User: What is the target, and where does the binder sit on it?

Advisor: It is an FeS cluster biogenesis domain-containing protein from Lactobacillales, possibly a single domain of it. The site is an acidic loop and neighbouring strands that carry hydrophobic side chains.

User: Here is the target: MDLHITPTAAARFPEGHDLYILTSNDGSNQFSSAAGCCMIGERFLITPIDEPLDPYNELVSSNQFTFFTSTYDQMFLTGHLILDVHPTSGTLILKNESGYLDTNLLLESSPQLKQTNA

And the starting nanobody: QVQLVESGGGVVQPGRSLRLSCAASGSTSNIFTMGWYRQAPGKQRELVASIRPSNGGTNYADSVKGRFTISRDNSKNTMYLQMNSLKPEDTAVYYCYALAYELDYSGKKKLKRYWGQGTQVTVSS

How should I read the results?

Advisor: All structures and binding outcomes here are computed predictions, not laboratory measurements. Each step changes the reference, meaning the best design so far, and is compared with it. Numbering runs sequentially along each chain, without an antibody scheme.

User: What does Y97->F in CDR3 do?

Advisor: Predicted affinity falls. The binder's Y97 packs against target E51 and hydrogen-bonds to it, whereas the variant has no reliable pose. Phenylalanine keeps the ring but lacks the hydroxyl, so that bond probably matters.

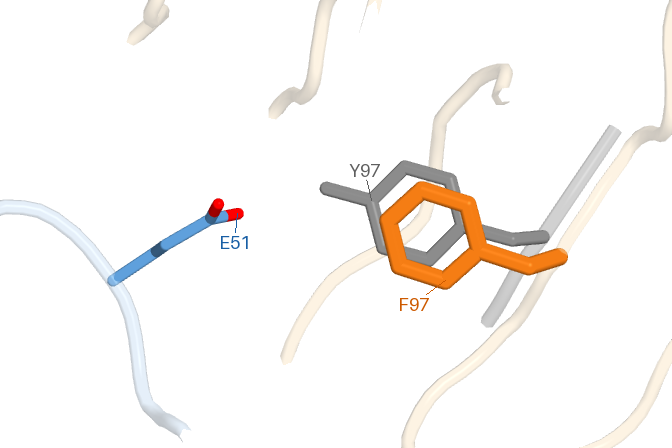
Y97->F beside target E51, with the old side chain gray, the new one orange and target residues blue. Each close-up shows one of several predicted models, with close polar atoms joined by dashes; only those that persist from model to model count as bonds in the text.

User: And N59->R/Y97->N, in CDR2 and CDR3?

Advisor: The pair ranks lower, and its placement is uncertain. Binder N59 only grazes target D50, while the shorter asparagine at 97 may not reach target E51. Neither change can be blamed separately.

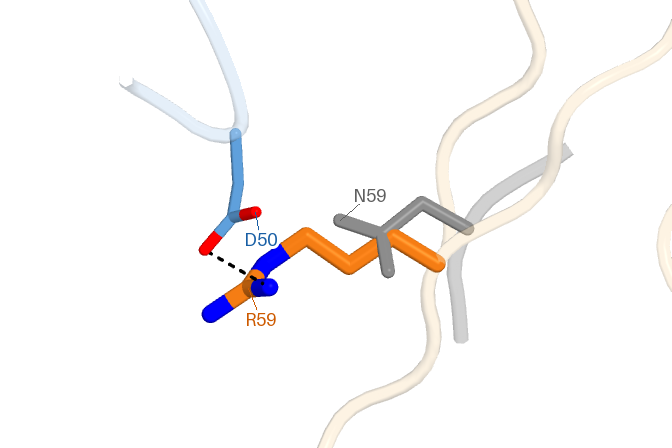
N59->R near target D50.

User: What about R113->P in CDR3?

Advisor: Predicted binding is weaker. The arginine hydrogen-bonds to the backbone of target P52, and with proline no dependable pose emerges. Losing a positive hydrogen-bond donor beside an acidic loop is a plausible cause.

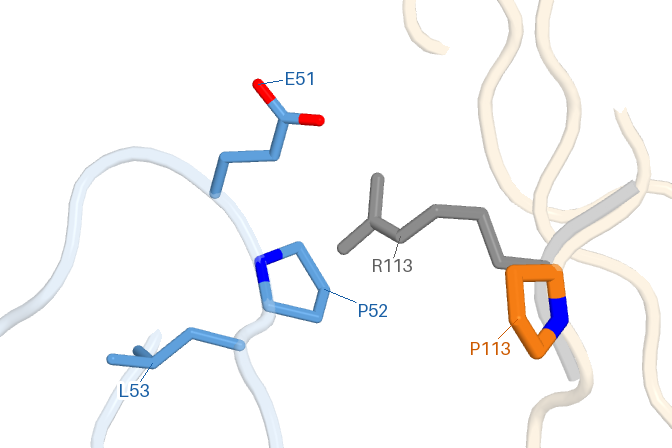
R113->P overlaid near target E51, P52 and L53.

User: How does T33->S in CDR1 fare?

Advisor: Predicted affinity rises, and this becomes the reference. Threonine makes no consistent target contact, but serine hydrogen-bonds to target E51, perhaps because dropping the methyl lets the hydroxyl turn toward it. Binder N59 also settles against target D50.

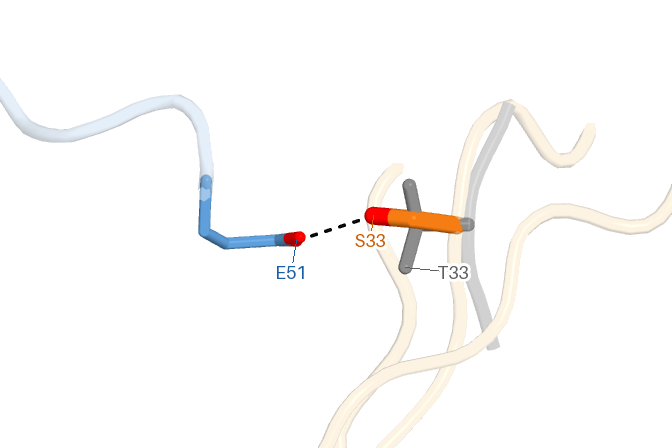
T33->S beside target E51.

User: And Y101->L in CDR3?

Advisor: Predicted binding is much stronger, so the change is carried forward. Tyrosine rests on target L59, while leucine contacts both L59 and F68, suggesting a better fit to this hydrophobic patch. Binder F32 gains contact with target T66. The gain comes even though binder Y97 stops packing on target E51 and binder R113 loses its bond to the target P52 backbone.

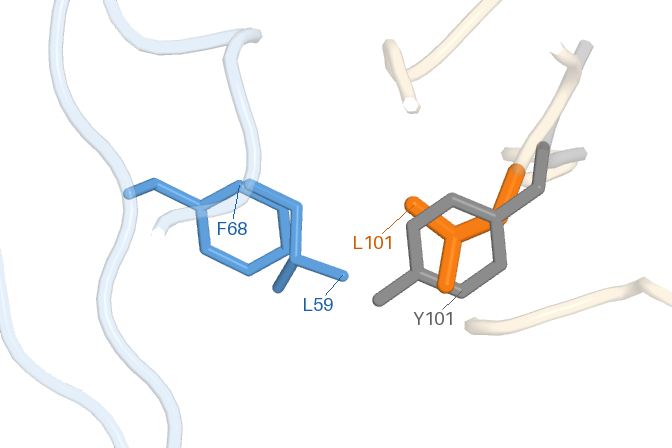
Y101->L with target L59 and F68.

User: What happens with L111->R in CDR3?

Advisor: It is expected to reduce affinity sharply. The leucine packs against target P52, N57 and F68, and its backbone hydrogen-bonds to that of N57. The variant cannot be placed with confidence; a long, charged side chain probably fits this largely nonpolar spot badly.

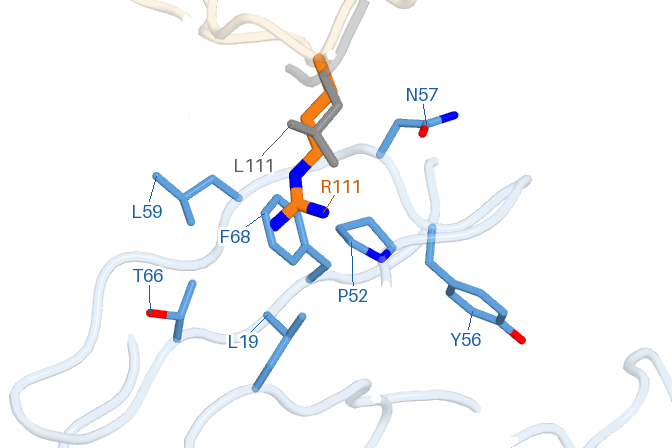
L111->R overlaid near target P52, N57 and F68.

User: And S50->D in CDR2?

Advisor: That ranks far lower, with no trustworthy pose. Binder S50 hydrogen-bonds to target E51, so aspartate would put one negative charge against another, which likely repels.

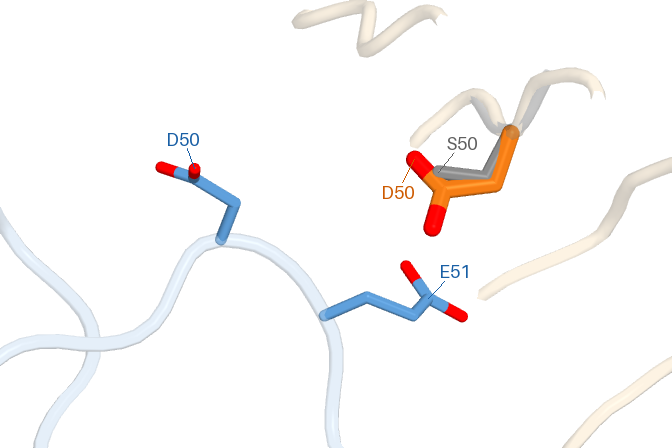
S50->D overlaid near target D50 and E51.

User: What does L111->M do?

Advisor: Predicted affinity falls steeply, although methionine keeps all of leucine's contacts. Elsewhere, binder Y97 and L99 gain packing on target E51 and binder R113 regains its bond to target P52, while binder L47 loses target E51 and binder K108 loses target Q74. These exchanges do not explain so large a drop. Leucine's branched shape may count as well as its hydrophobicity.

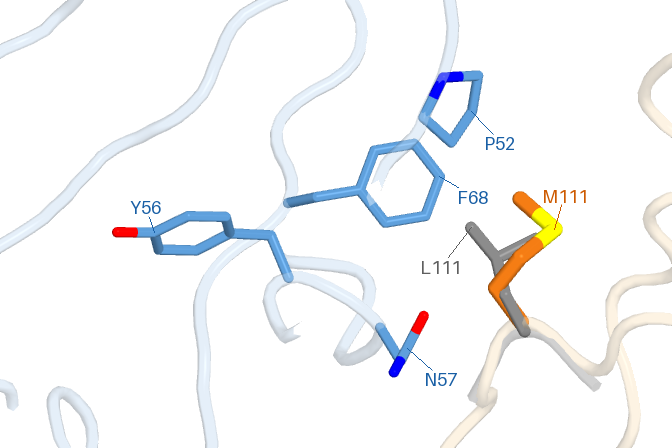
L111->M with target P52, Y56, N57 and F68.

User: How about L111->S/R113->K?

Advisor: Predicted binding is far weaker, and the pose is unresolved. Serine is probably too small and polar to replace leucine against target P52 and F68. In the reference, binder R113 forms a salt bridge with target D54 and a hydrogen bond with N57. This step alone cannot separate the two changes.

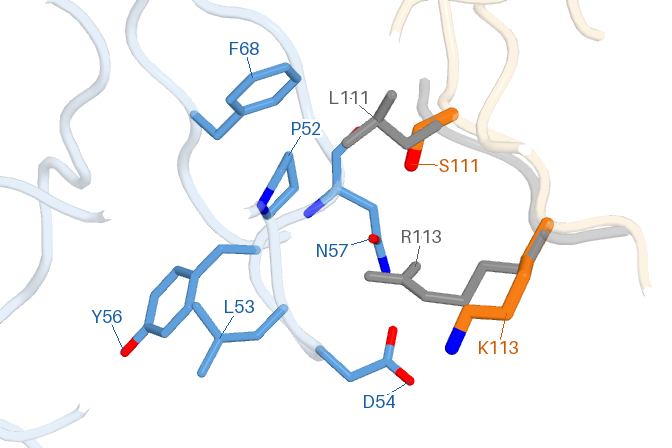
L111->S/R113->K overlaid near target P52, D54, N57 and F68.

User: And L111->E?

Advisor: It ranks much lower, again without a credible pose. Glutamate would bring negative charge into leucine's nonpolar seat on target P52 and F68, next to an already acidic loop.

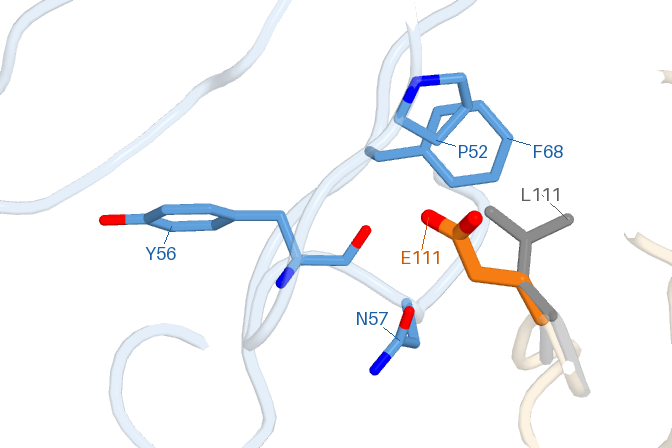
L111->E overlaid near target P52, N57 and F68.

User: What about K108->Q in CDR3?

Advisor: Predicted affinity is about the same, so the reference stays. Lysine's hydrogen bond to target Q74 gives way to one between glutamine and the target L59 backbone. The positive charge seems dispensable here.

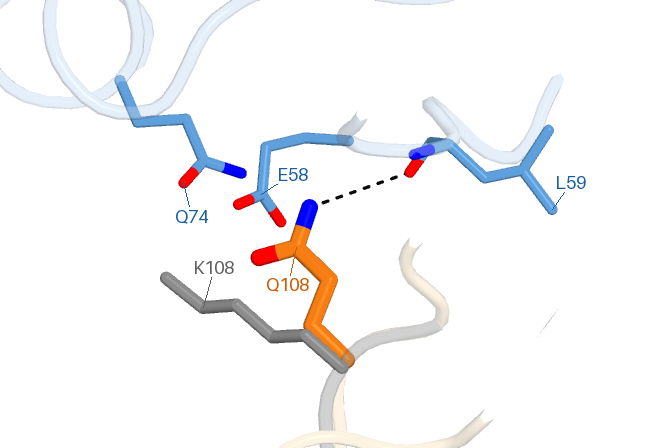
K108->Q with target E58, L59 and Q74.

User: And R113->K alone?

Advisor: It ranks about level and is not adopted. Lysine keeps the salt bridge with target D54 but loses the hydrogen bond to N57, so the charge appears to be the more important feature. This also points to L111->S as the likely problem in the earlier pair.

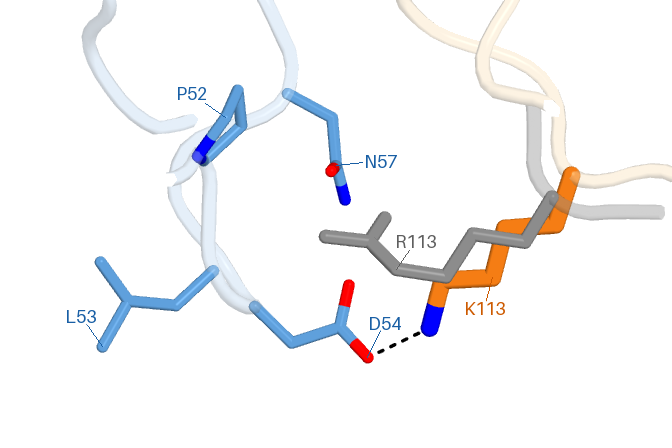
R113->K with target P52, D54 and N57.

User: How does L99->Y in CDR3 compare?

Advisor: Predicted binding hardly moves, and the reference stands. Either side chain rests on target P52. Binder Y97 regains packing on target E51, while binder R113 loses its bond to target N57. The ring seems to fit without adding any advantage.

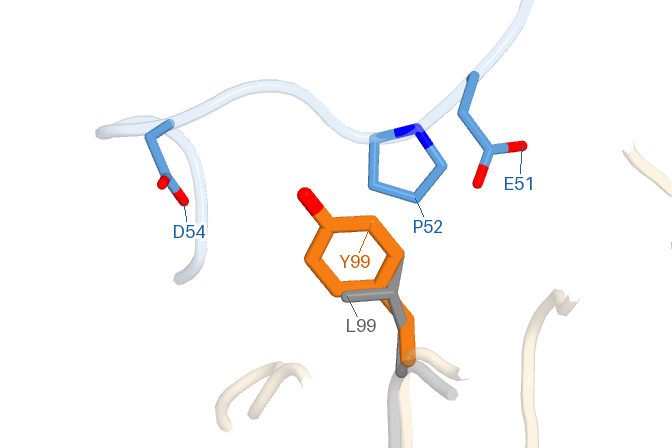
L99->Y with target E51, P52 and D54.

User: And N55->H/K108->Y, in CDR2 and CDR3?

Advisor: Together they leave predicted affinity essentially unchanged, and neither is kept. Binder N55 only brushes target D18, whereas histidine hydrogen-bonds to it. Tyrosine at 108 gives up the bond to target Q74 and just grazes M1. The effects may cancel, or both may be small.

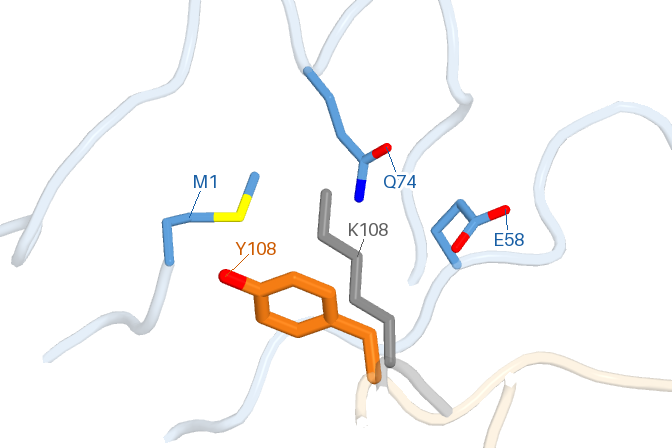
K108->Y with target M1, E58 and Q74.

User: What does R113->M do?

Advisor: The design ranks far lower. Methionine can form neither arginine's salt bridge with target D54 nor its hydrogen bond with N57. It lies against target E51 and P52 instead, and the nanobody docks differently. Since lysine is tolerated, positive charge here probably helps hold the orientation.

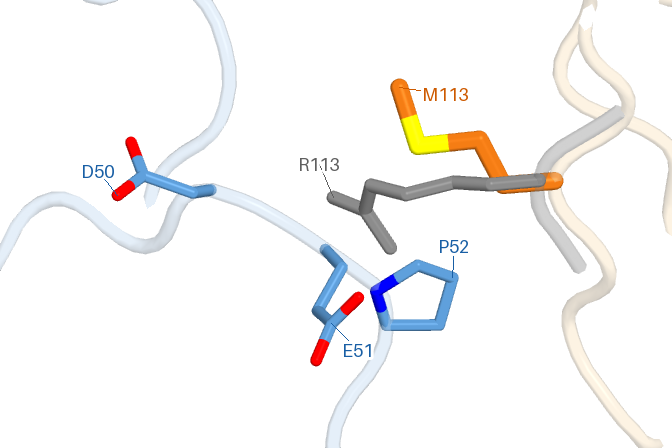
R113->M overlaid near target D50, E51 and P52.

User: And L99->N/K110->R, both in CDR3?

Advisor: The pair is expected to enhance affinity and becomes the reference. Asparagine trades leucine's packing on target P52 for a hydrogen bond to E51. Arginine keeps lysine's packing and salt bridge with target E58 and also lies against N57. Binder S50 and Y97 gain packing on target E51, while binder K108 loses its bond to target Q74. Either change could plausibly help, but neither is tested alone.

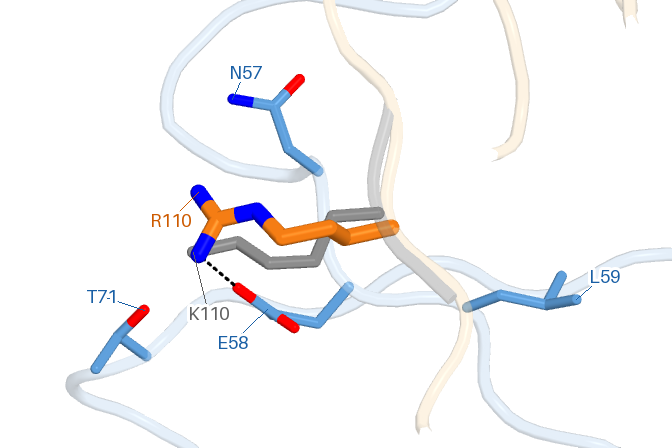
K110->R with target N57, E58, L59 and T71.

User: What about K112->H in CDR3?

Advisor: Predicted binding is much weaker, and the pose shifts. Lysine has no persistent target contact, and histidine only skims target P52, so direct contacts do not account for it. The lysine might support the loop's shape or supply useful charge near an acidic surface.

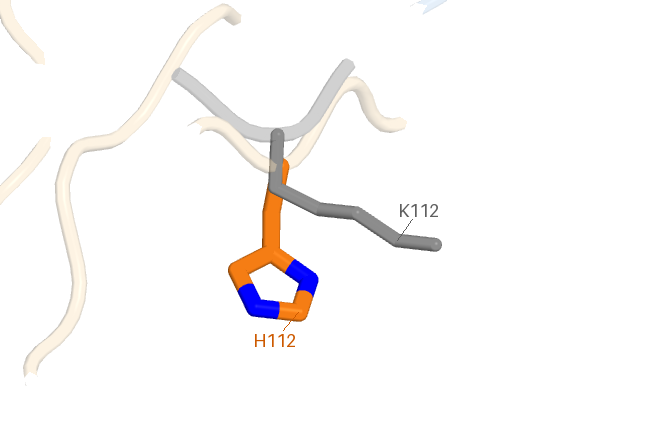
K112->H overlaid, with no target residue close enough to draw.

User: Which design comes out best?

Advisor: The one carrying T33->S/L99->N/Y101->L/K110->R, which ranks far higher than the start and has a confidently predicted interface.

Its sequence is: QVQLVESGGGVVQPGRSLRLSCAASGSTSNIFSMGWYRQAPGKQRELVASIRPSNGGTNYADSVKGRFTISRDNSKNTMYLQMNSLKPEDTAVYYCYANALELDYSGKKRLKRYWGQGTQVTVSS

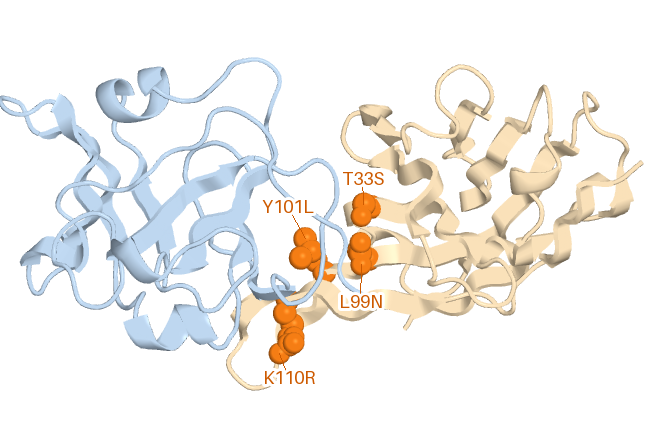
The whole final complex, with the target pale blue, the binder pale orange and side chains that differ from the start as orange spheres.

User: So what does this target want from a binder?

Advisor: The predictions favor neutral hydrogen-bond donors around target E51, supplied by binder S33, S50, Y97 and N99. They also favor close hydrophobic packing on target L19, P52, L59 and F68, shared among binder F32, L101 and L111. Leucine beats tyrosine at 101 and every replacement tried at 111, where the backbone also pairs with target N57.

Positive side chains meet the target's other acids: binder R52 pairs with D18, R110 with E58, and arginine or lysine at 113 suits D54. Binder position 108 appears tolerant.

The predictions argue against an acid at binder position 50, removing the hydroxyl of Y97, replacing L111 even with methionine, losing the charge at 113, or putting histidine in place of K112.